An arginine stands out in this binding site: it projects from a helix of the target, and the starting binder surrounds it with loop and framework residues. The target is a SWIM-type domain-containing protein from an Acidobacteriota bacterium, possibly just one domain of it, and the binder is a nanobody. All structures and binding outcomes here are computed rather than measured.

Target sequence: MFILKGIEQLTNAISKAKKIRPRVEFDRFGRYRVSGSKGGYYTVICKKSDNNYKTVECTCKGAEQGLACYHAAAALSLHIGLARRQQTAE

Starting binder: QVQLQESGGGLVQPGGSLRLSCAASGSLSKINFAGWYRQAPGKQRELVAAIDSYLHTMYADSVKGRFTISRDNAKNTVYLQMNSLKPEDTAVYYCTADDHKLGANYWGQGTQVTVSS

Numbering is sequential along each chain, with no antibody scheme. The arginine is target Arg85, met by binder Phe33 in CDR1, Tyr37 and Trp107 in the framework, and Thr96, Ala97, Asp98 and Asn105 in CDR3. The binder's CDR2 lies across a largely nonpolar surface around target Leu78 and pairs with a strand at target Val24 and Phe26. Each candidate makes substitutions in the running best, initially the starting binder, and is compared with it.

Q: Is the binder improved by Tyr54 to Leu with Gly103 to Ser?

A: It appears not; predicted binding hardly changes. In CDR2, Leu54 keeps the tyrosine's contact with target Lys18 and trades target Ile14 for Ser77. In CDR3, Ser103 only grazes target Arg84, as the glycine does. The ring at 54 seems dispensable. Neither substitution is kept.

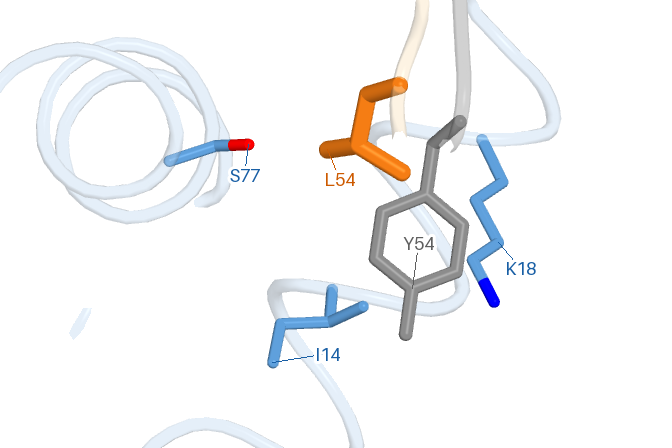
Binder Tyr54 to Leu beside target Ile14, Lys18 and Ser77, with the old side chain gray, the new one orange and the target's residues blue. Each close-up shows one of several predicted models, with close polar atoms joined by dashes; the text follows the consensus of the predictions, so the two can differ.

Q: Can a candidate with His56 to Gly and Thr96 to Gly out-bind the running best?

A: No, it is predicted to fall short. Binder His56, in CDR2, nestles among target Ala17, Arg21, Pro22 and Ala74 and hydrogen-bonds to the Ala17 backbone. Glycine leaves that pocket empty. Gly96 likewise gives up the threonine's hydrogen bond and packing with target Arg85. Either loss could explain the drop.

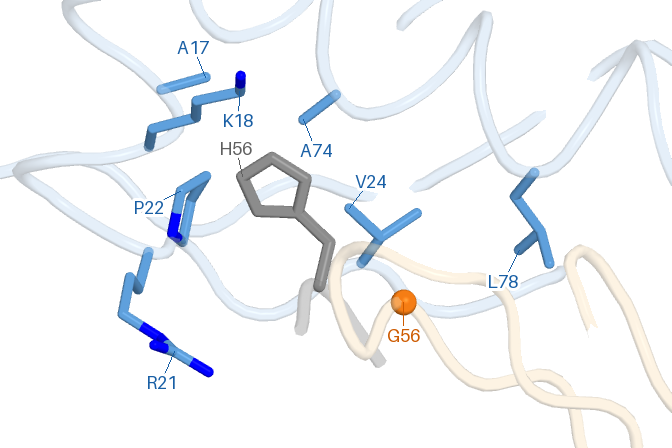
Binder His56 to Gly near target Ala17, Arg21, Pro22 and Ala74.

Q: What happens to affinity when Leu55 to Tyr and Met58 to Phe are introduced?

A: Predicted affinity falls. Binder Leu55 rests against target Arg21, whereas Tyr55 finds no lasting partner. Binder Met58 reaches target Val24, Phe26, Tyr32, Leu78 and Leu82, but Phe58 retains only Phe26. A rigid ring may fit this hydrophobic hollow poorly, though the two CDR2 substitutions cannot be judged separately.

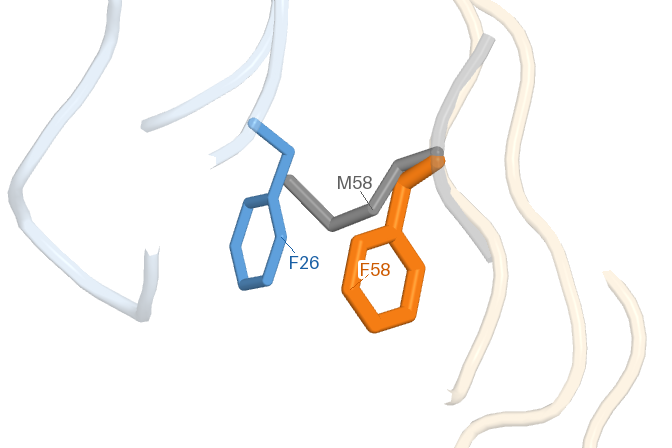
Binder Met58 to Phe beside target Phe26, with the old binder laid onto the new pose.

Q: Does Phe33 to Leu with Met58 to Leu weaken binding?

A: Yes, predicted binding drops sharply, and no reliable bound arrangement emerges. In the running best, binder Phe33 covers target Leu78, Gly81, Leu82 and Arg85, while binder Met58 also touches Leu78 and Leu82. Changing both may loosen their shared grip on the helix, but there are no new contacts to check this against.

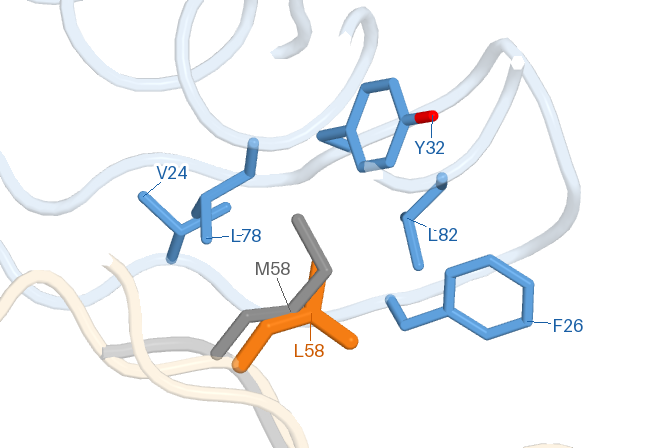
Binder Met58 to Leu with target Val24, Phe26, Tyr32, Leu78 and Leu82.

Q: Is it true that Phe33 to Leu with Asn105 to Leu would leave binding unaffected?

A: No, binding is expected to drop. Binder Leu33 still meets target Leu78, Gly81 and Leu82 but misses Arg85. Binder Leu105 keeps the asparagine's packing on target Arg85 and adds Arg84. Farther away, binder His56 loses its hold on target Ala17, so the cost may not lie at the substituted positions alone.

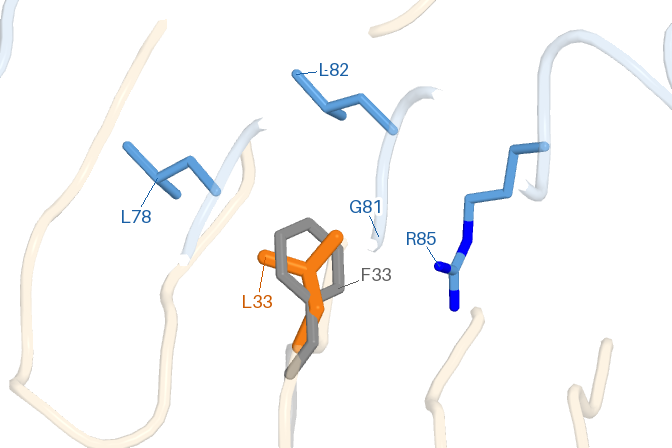
Binder Phe33 to Leu against target Leu78, Gly81, Leu82 and Arg85.

Q: Tell me, does the candidate with Thr96 to Leu and Ala97 to Leu gain or lose affinity?

A: It loses a great deal of predicted affinity, and its placement on the target is uncertain. In the running best, binder Thr96 and the backbone of Ala97 hydrogen-bond to target Arg85. Leucine lacks threonine's hydroxyl, and two bulkier residues could distort the base of CDR3, where the arginine sits.

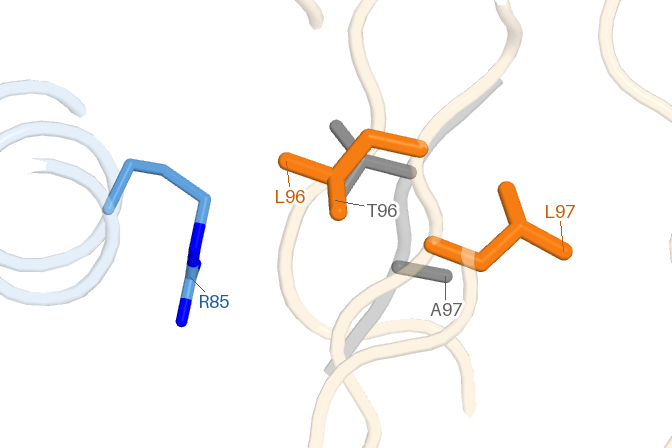
Binder Thr96 to Leu and Ala97 to Leu beside target Arg85.

Q: Is the binder improved by His56 to Tyr with Asp98 to Glu?

A: It appears not; predicted binding worsens greatly, leaving no trustworthy complex to inspect. Tyrosine is longer than histidine and may overfill the pocket at target Ala17 and Ala74. Glutamate keeps the charge with which binder Asp98 forms salt bridges to target Arg84 and Arg85, but holds it farther out. Which substitution matters more is unresolved.

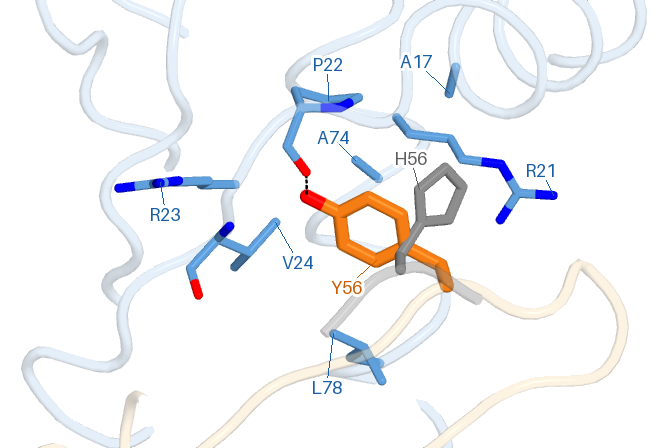
Binder His56 to Tyr near target Ala17, Arg21, Pro22 and Ala74.

Q: Can a candidate with Asp52 to Val and His56 to Tyr out-bind the running best?

A: No, it falls short in the prediction. In CDR2, Val52 keeps the aspartate's packing on target Leu78 but cannot make its hydrogen bond to target Ser77. Binder Tyr56 leaves the histidine's pocket for target Val24, and binder Thr57 loses its backbone pairing with that valine. The loop seems to sit less well.

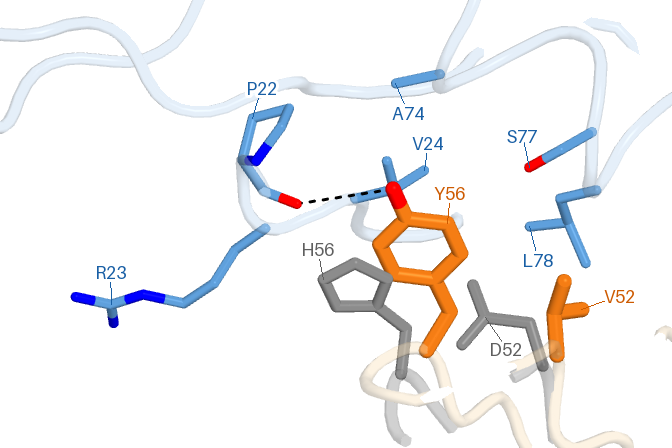
Binder His56 to Tyr and Asp52 to Val near target Val24, Ser77 and Leu78, with the old binder laid onto the new pose.

Q: What happens to affinity when His56 to Phe and Met58 to Leu are introduced?

A: Predicted affinity rises. Binder Phe56 gives up the histidine's hydrogen bond but fills the same pocket and also reaches target Leu78. Binder Leu58 keeps target Phe26, Tyr32 and Leu78, letting go of Val24 and Leu82. The backbones of binder Tyr54 and Leu55 now hydrogen-bond to target Arg21, although the Thr57 strand pairing and the salt bridge from binder Asp61 to target Arg33 lapse.

A nonpolar ring plausibly suits this largely hydrophobic pocket, but the credit belongs to the pair. Both substitutions are carried forward in the new running best.

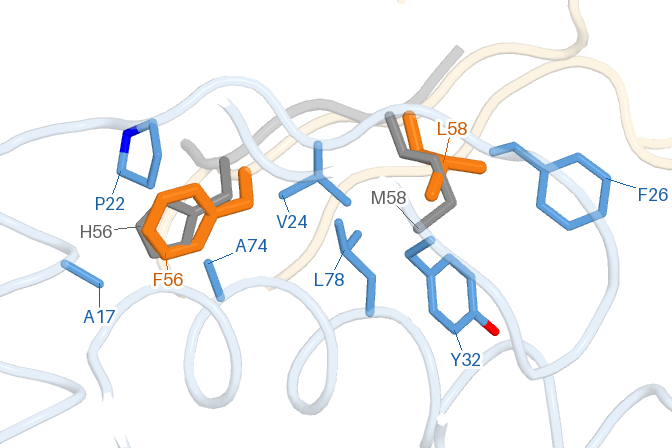
Binder His56 to Phe and Met58 to Leu among target Ala17, Pro22, Phe26, Tyr32, Ala74 and Leu78.

Q: Does Phe33 to Arg with Tyr54 to Val weaken binding?

A: Yes, it is predicted to. Binder Arg33 hydrogen-bonds to the backbone of target Ser77, but abandons target Leu82 and brings a positive charge close to target Arg84. Binder Ala97, Asp98 and Asn105 lose interactions with target Arg85, so repulsion may be unsettling this area. Binder Val54 could contribute too, since it keeps target Lys18 but no longer reaches Ile14 or Ser77.

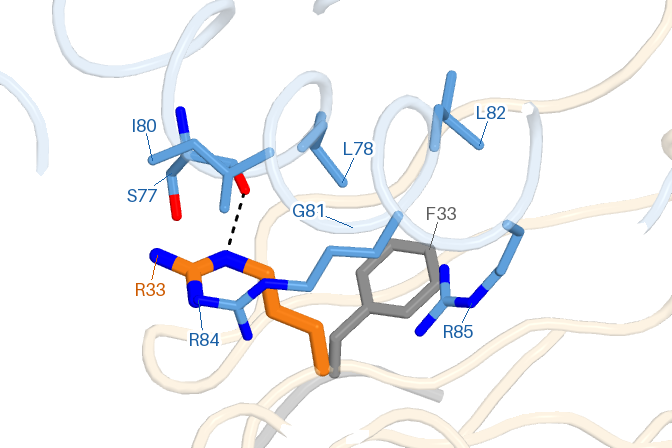
Binder Phe33 to Arg near target Ser77, Gly81, Arg84 and Arg85.

Q: Is it true that Phe56 to Tyr with Tyr106 to Gln would leave binding unaffected?

A: No, predicted binding would drop steeply. Yet binder Tyr56 keeps the phenylalanine's packing and adds hydrogen bonds to the backbone of target Ala17 and Lys18. In CDR3, Gln106 merely brushes target Arg85, as its predecessor does. Binder Tyr54 slips off target Ile14 and Ser77, but the contacts hardly explain so large a fall. Extra hydrogen bonds are no guarantee of a better design.

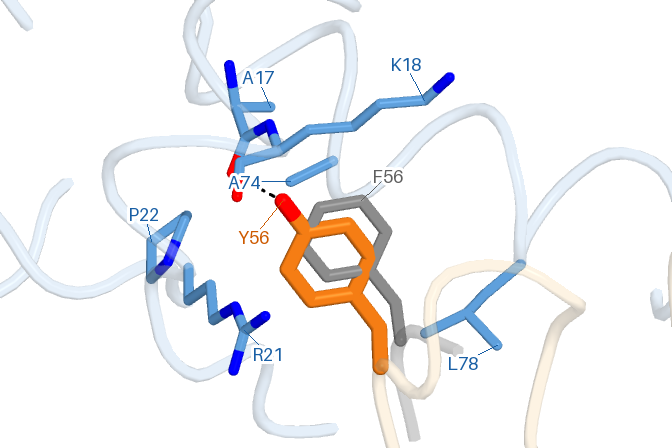
Binder Phe56 to Tyr among target Ala17, Lys18, Arg21, Pro22, Ala74 and Leu78.

Q: Tell me, does the candidate with Phe33 to Tyr and Tyr59 to Phe gain or lose affinity?

A: Neither; predicted affinity is about the same. Binder Tyr33 stays on target Gly81 and Arg85 but loses Leu82. In CDR2, Phe59 pairs with the backbone of target Val24 and Phe26, where the tyrosine only skims Phe26. Such pairing uses main-chain atoms and needs no hydroxyl. The running best stays.

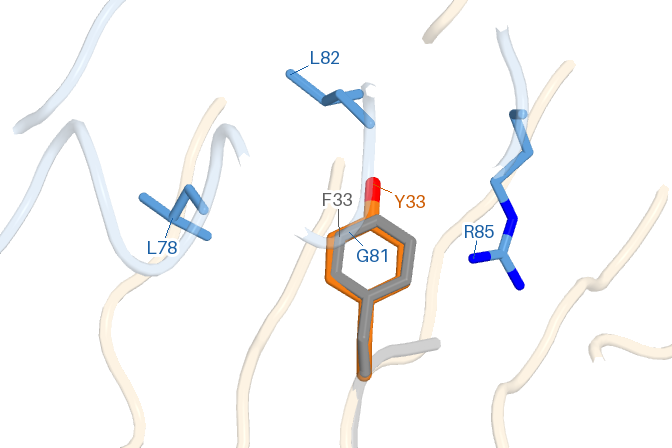
Binder Phe33 to Tyr against target Leu78, Gly81, Leu82 and Arg85.

Q: Is the binder improved by Phe33 to Leu with Gly103 to Glu?

A: It appears not; predicted binding stays about level. Binder Leu33 covers target Gly81, Leu82 and Arg85, as the ring does. Glu103 loses the glycine's backbone hydrogen bond to target Arg84 and forms no salt bridge in return. The leucines at binder 33 and 58, which fare so badly alongside His56, are tolerated here, suggesting that their effect depends on the rest of the binder.

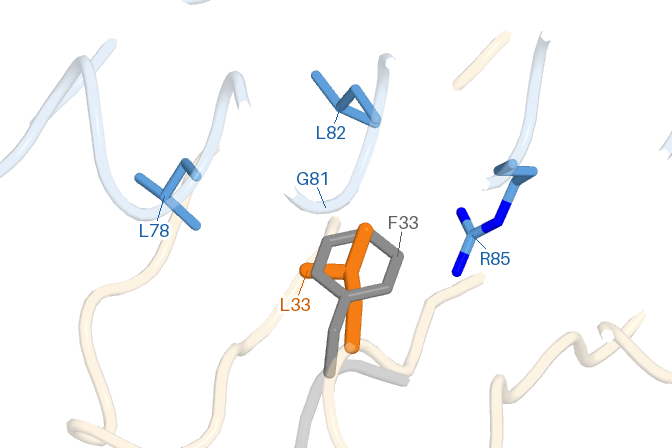
Binder Phe33 to Leu beside target Leu78, Gly81, Leu82 and Arg85.

Q: Can a candidate with Phe56 to Thr and Thr57 to Ile out-bind the running best?

A: No, its modelled binding is weaker. Binder Thr56 touches target Val24 and Leu78 but leaves the pocket at Ala17 and Ala74 vacant, and binder residues 54 and 55 lose their backbone bonds to target Arg21. Binder Ile57 is as peripheral as the threonine it replaces, so the missing ring is the likelier cause.

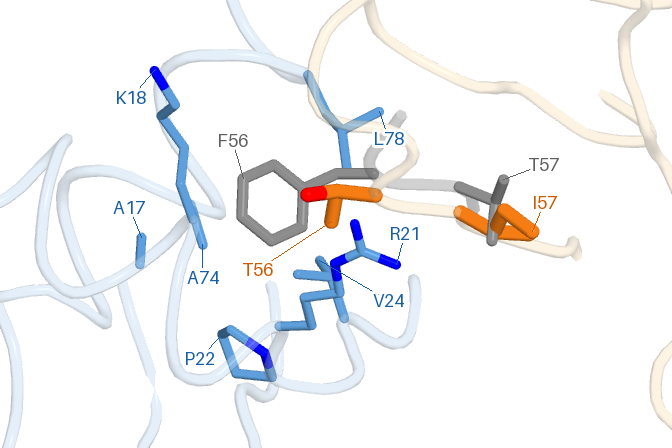
Binder Phe56 to Thr and Thr57 to Ile near target Ala17, Arg21, Val24, Ala74 and Leu78.

Q: What happens to affinity when Tyr54 to Lys and Asp98 to Tyr are introduced?

A: Predicted affinity holds steady. The long chain of binder Lys54 lies against target Ile14 and Lys18 much as the tyrosine does, though it misses Ser77. Binder Tyr98 exchanges the salt bridges to target Arg84 and Arg85 for packing on Arg84. Those bridges may be worth less than they look, or other shifts may compensate.

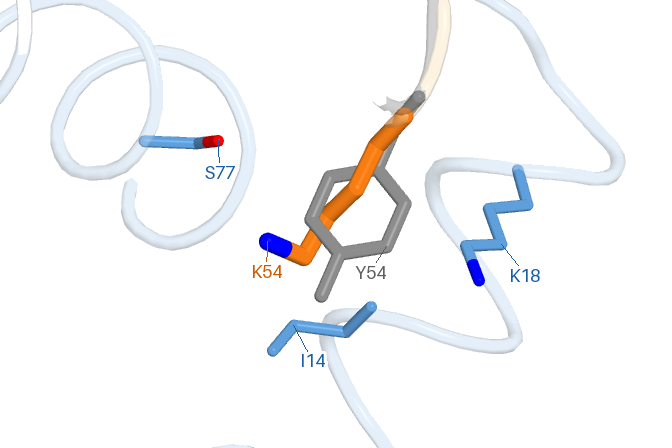
Binder Tyr54 to Lys beside target Ile14, Lys18 and Ser77.

Q: Does Tyr54 to Gln with Leu58 to Phe weaken binding?

A: Yes, severely in the prediction, and no dependable binding position is found. Binder position 54 has accepted leucine and lysine, whereas both candidates with Phe58 do poorly. Suspicion therefore falls on a ring crowding the hollow that binder Leu58 fills among target Phe26, Tyr32 and Leu78, though the glutamine is not cleared.

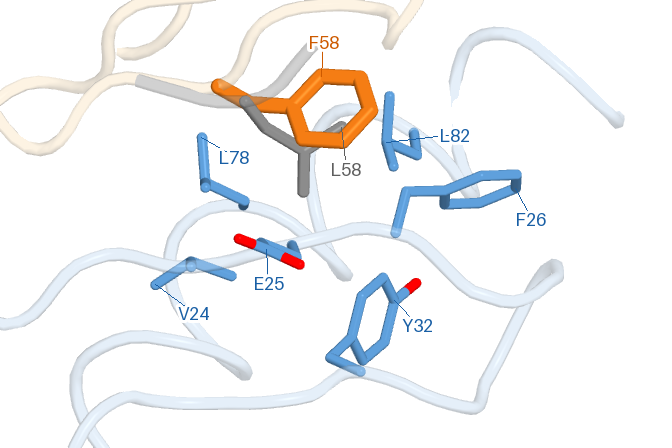
Binder Leu58 to Phe with target Val24, Phe26, Tyr32, Leu78 and Leu82.

Q: Is it true that Lys30 to Gly with Phe33 to Leu would leave binding unaffected?

A: Yes, the prediction is essentially unaffected. Binder position 30, in CDR1, makes no persistent target contact with either residue. Binder Leu33 holds target Gly81 and Leu82 while releasing Arg85. Again, a smaller hydrophobic side chain seems adequate at 33 in this version of the binder.

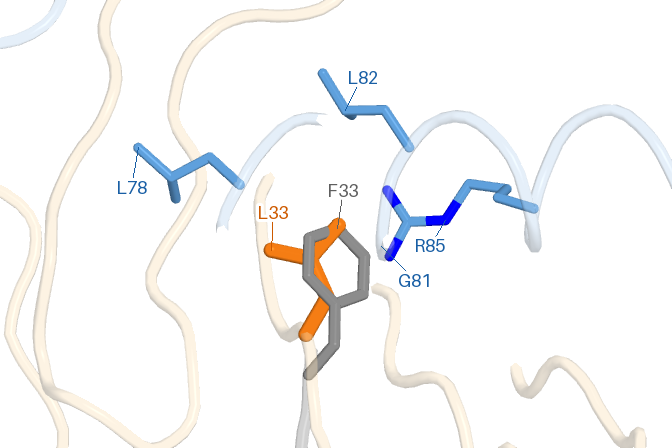
Binder Phe33 to Leu near target Leu78, Gly81, Leu82 and Arg85.

Q: Tell me, does the candidate with Asp98 to Trp and Asn105 to Asp gain or lose affinity?

A: Neither; computed affinity barely moves. Binder Trp98 lies against target Arg84 in place of the aspartate's salt bridges. Binder Asp105 packs on target Arg85 as the asparagine does, without forming a bridge of its own. As with Tyr98, an aromatic face against arginine may stand in for charge pairing.

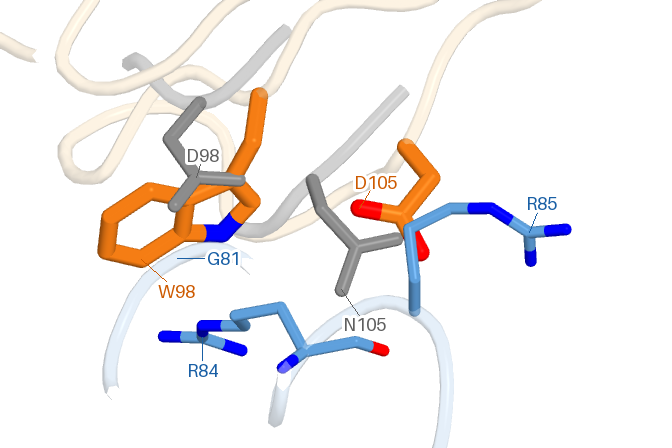
Binder Asp98 to Trp and Asn105 to Asp near target Gly81, Arg84 and Arg85.

Q: Is the binder improved by Tyr54 to Arg with Asn105 to Thr?

A: It appears so; predicted binding strengthens. Binder Arg54 keeps the packing on target Ile14 and Lys18 and the backbone bond to Arg21, and now hydrogen-bonds to target Ser77. Binder Thr105 stays on target Arg85 and adds a hydrogen bond to Arg84. Adding polar contacts while retaining that packing plausibly helps, though neither substitution is tested alone. Binder Phe56 also shifts toward target Ser77, but it does so in several tied candidates too. Both substitutions are kept.

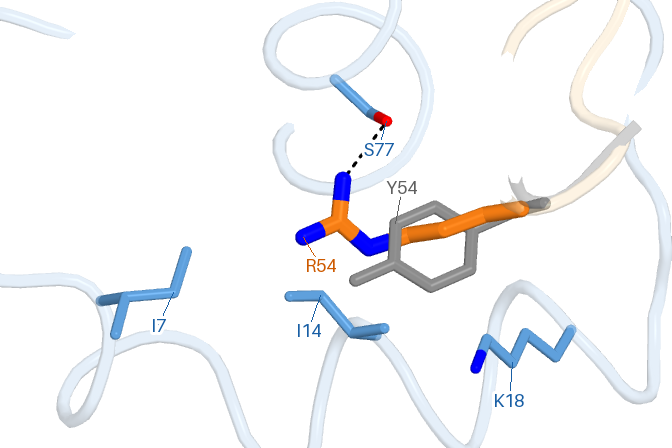
Binder Tyr54 to Arg among target Ile7, Ile14, Lys18 and Ser77.

That candidate is the best overall. It carries Tyr54 to Arg, His56 to Phe, Met58 to Leu and Asn105 to Thr, and is predicted to bind far better than the starting binder, with a confidently modelled interface.

Final binder: QVQLQESGGGLVQPGGSLRLSCAASGSLSKINFAGWYRQAPGKQRELVAAIDSRLFTLYADSVKGRFTISRDNAKNTVYLQMNSLKPEDTAVYYCTADDHKLGATYWGQGTQVTVSS

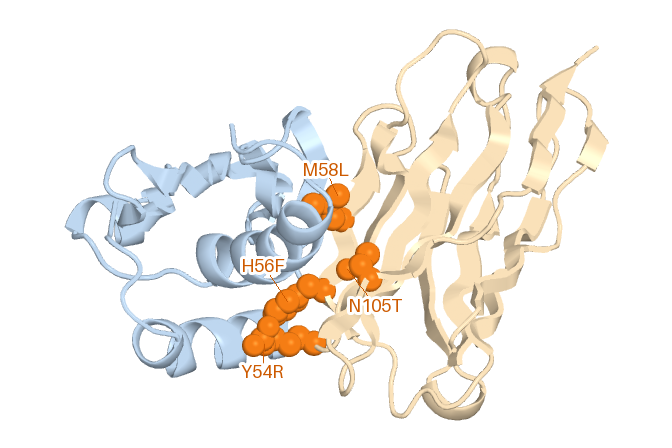
The whole final complex, with the target pale blue, the binder pale orange and the side chains that differ from the start as orange spheres.

What, then, does this target want? Along the binder's CDR2, the predictions favor phenylalanine at 56, between target Ala17, Ala74 and Leu78, together with leucine at 58, against target Phe26 and Tyr32. Position 54 is more permissive, and the best design uses arginine, long enough to lie along target Ile14 and Lys18 and polar enough to bond to Ser77. That design also retains binder Asp52 against target Ser77, backbone pairing from 59 to the target strand, and salt bridges from binder Asp61 and Lys64 to target Arg33 and Glu25, respectively.

Around target Arg84 and Arg85, the predictions favor an uncharged, hydrophobic residue at binder 33, preferably the original phenylalanine, and small hydrogen-bonding threonines at 96 and 105. Aspartate serves at 98, where aromatic residues also seem tolerated.

Judging from paired substitutions, the predictions argue against tyrosine or a small residue at binder 56, phenylalanine at 58, a positive charge at 33, and glycine or leucine at the base of CDR3, where Thr96 holds target Arg85.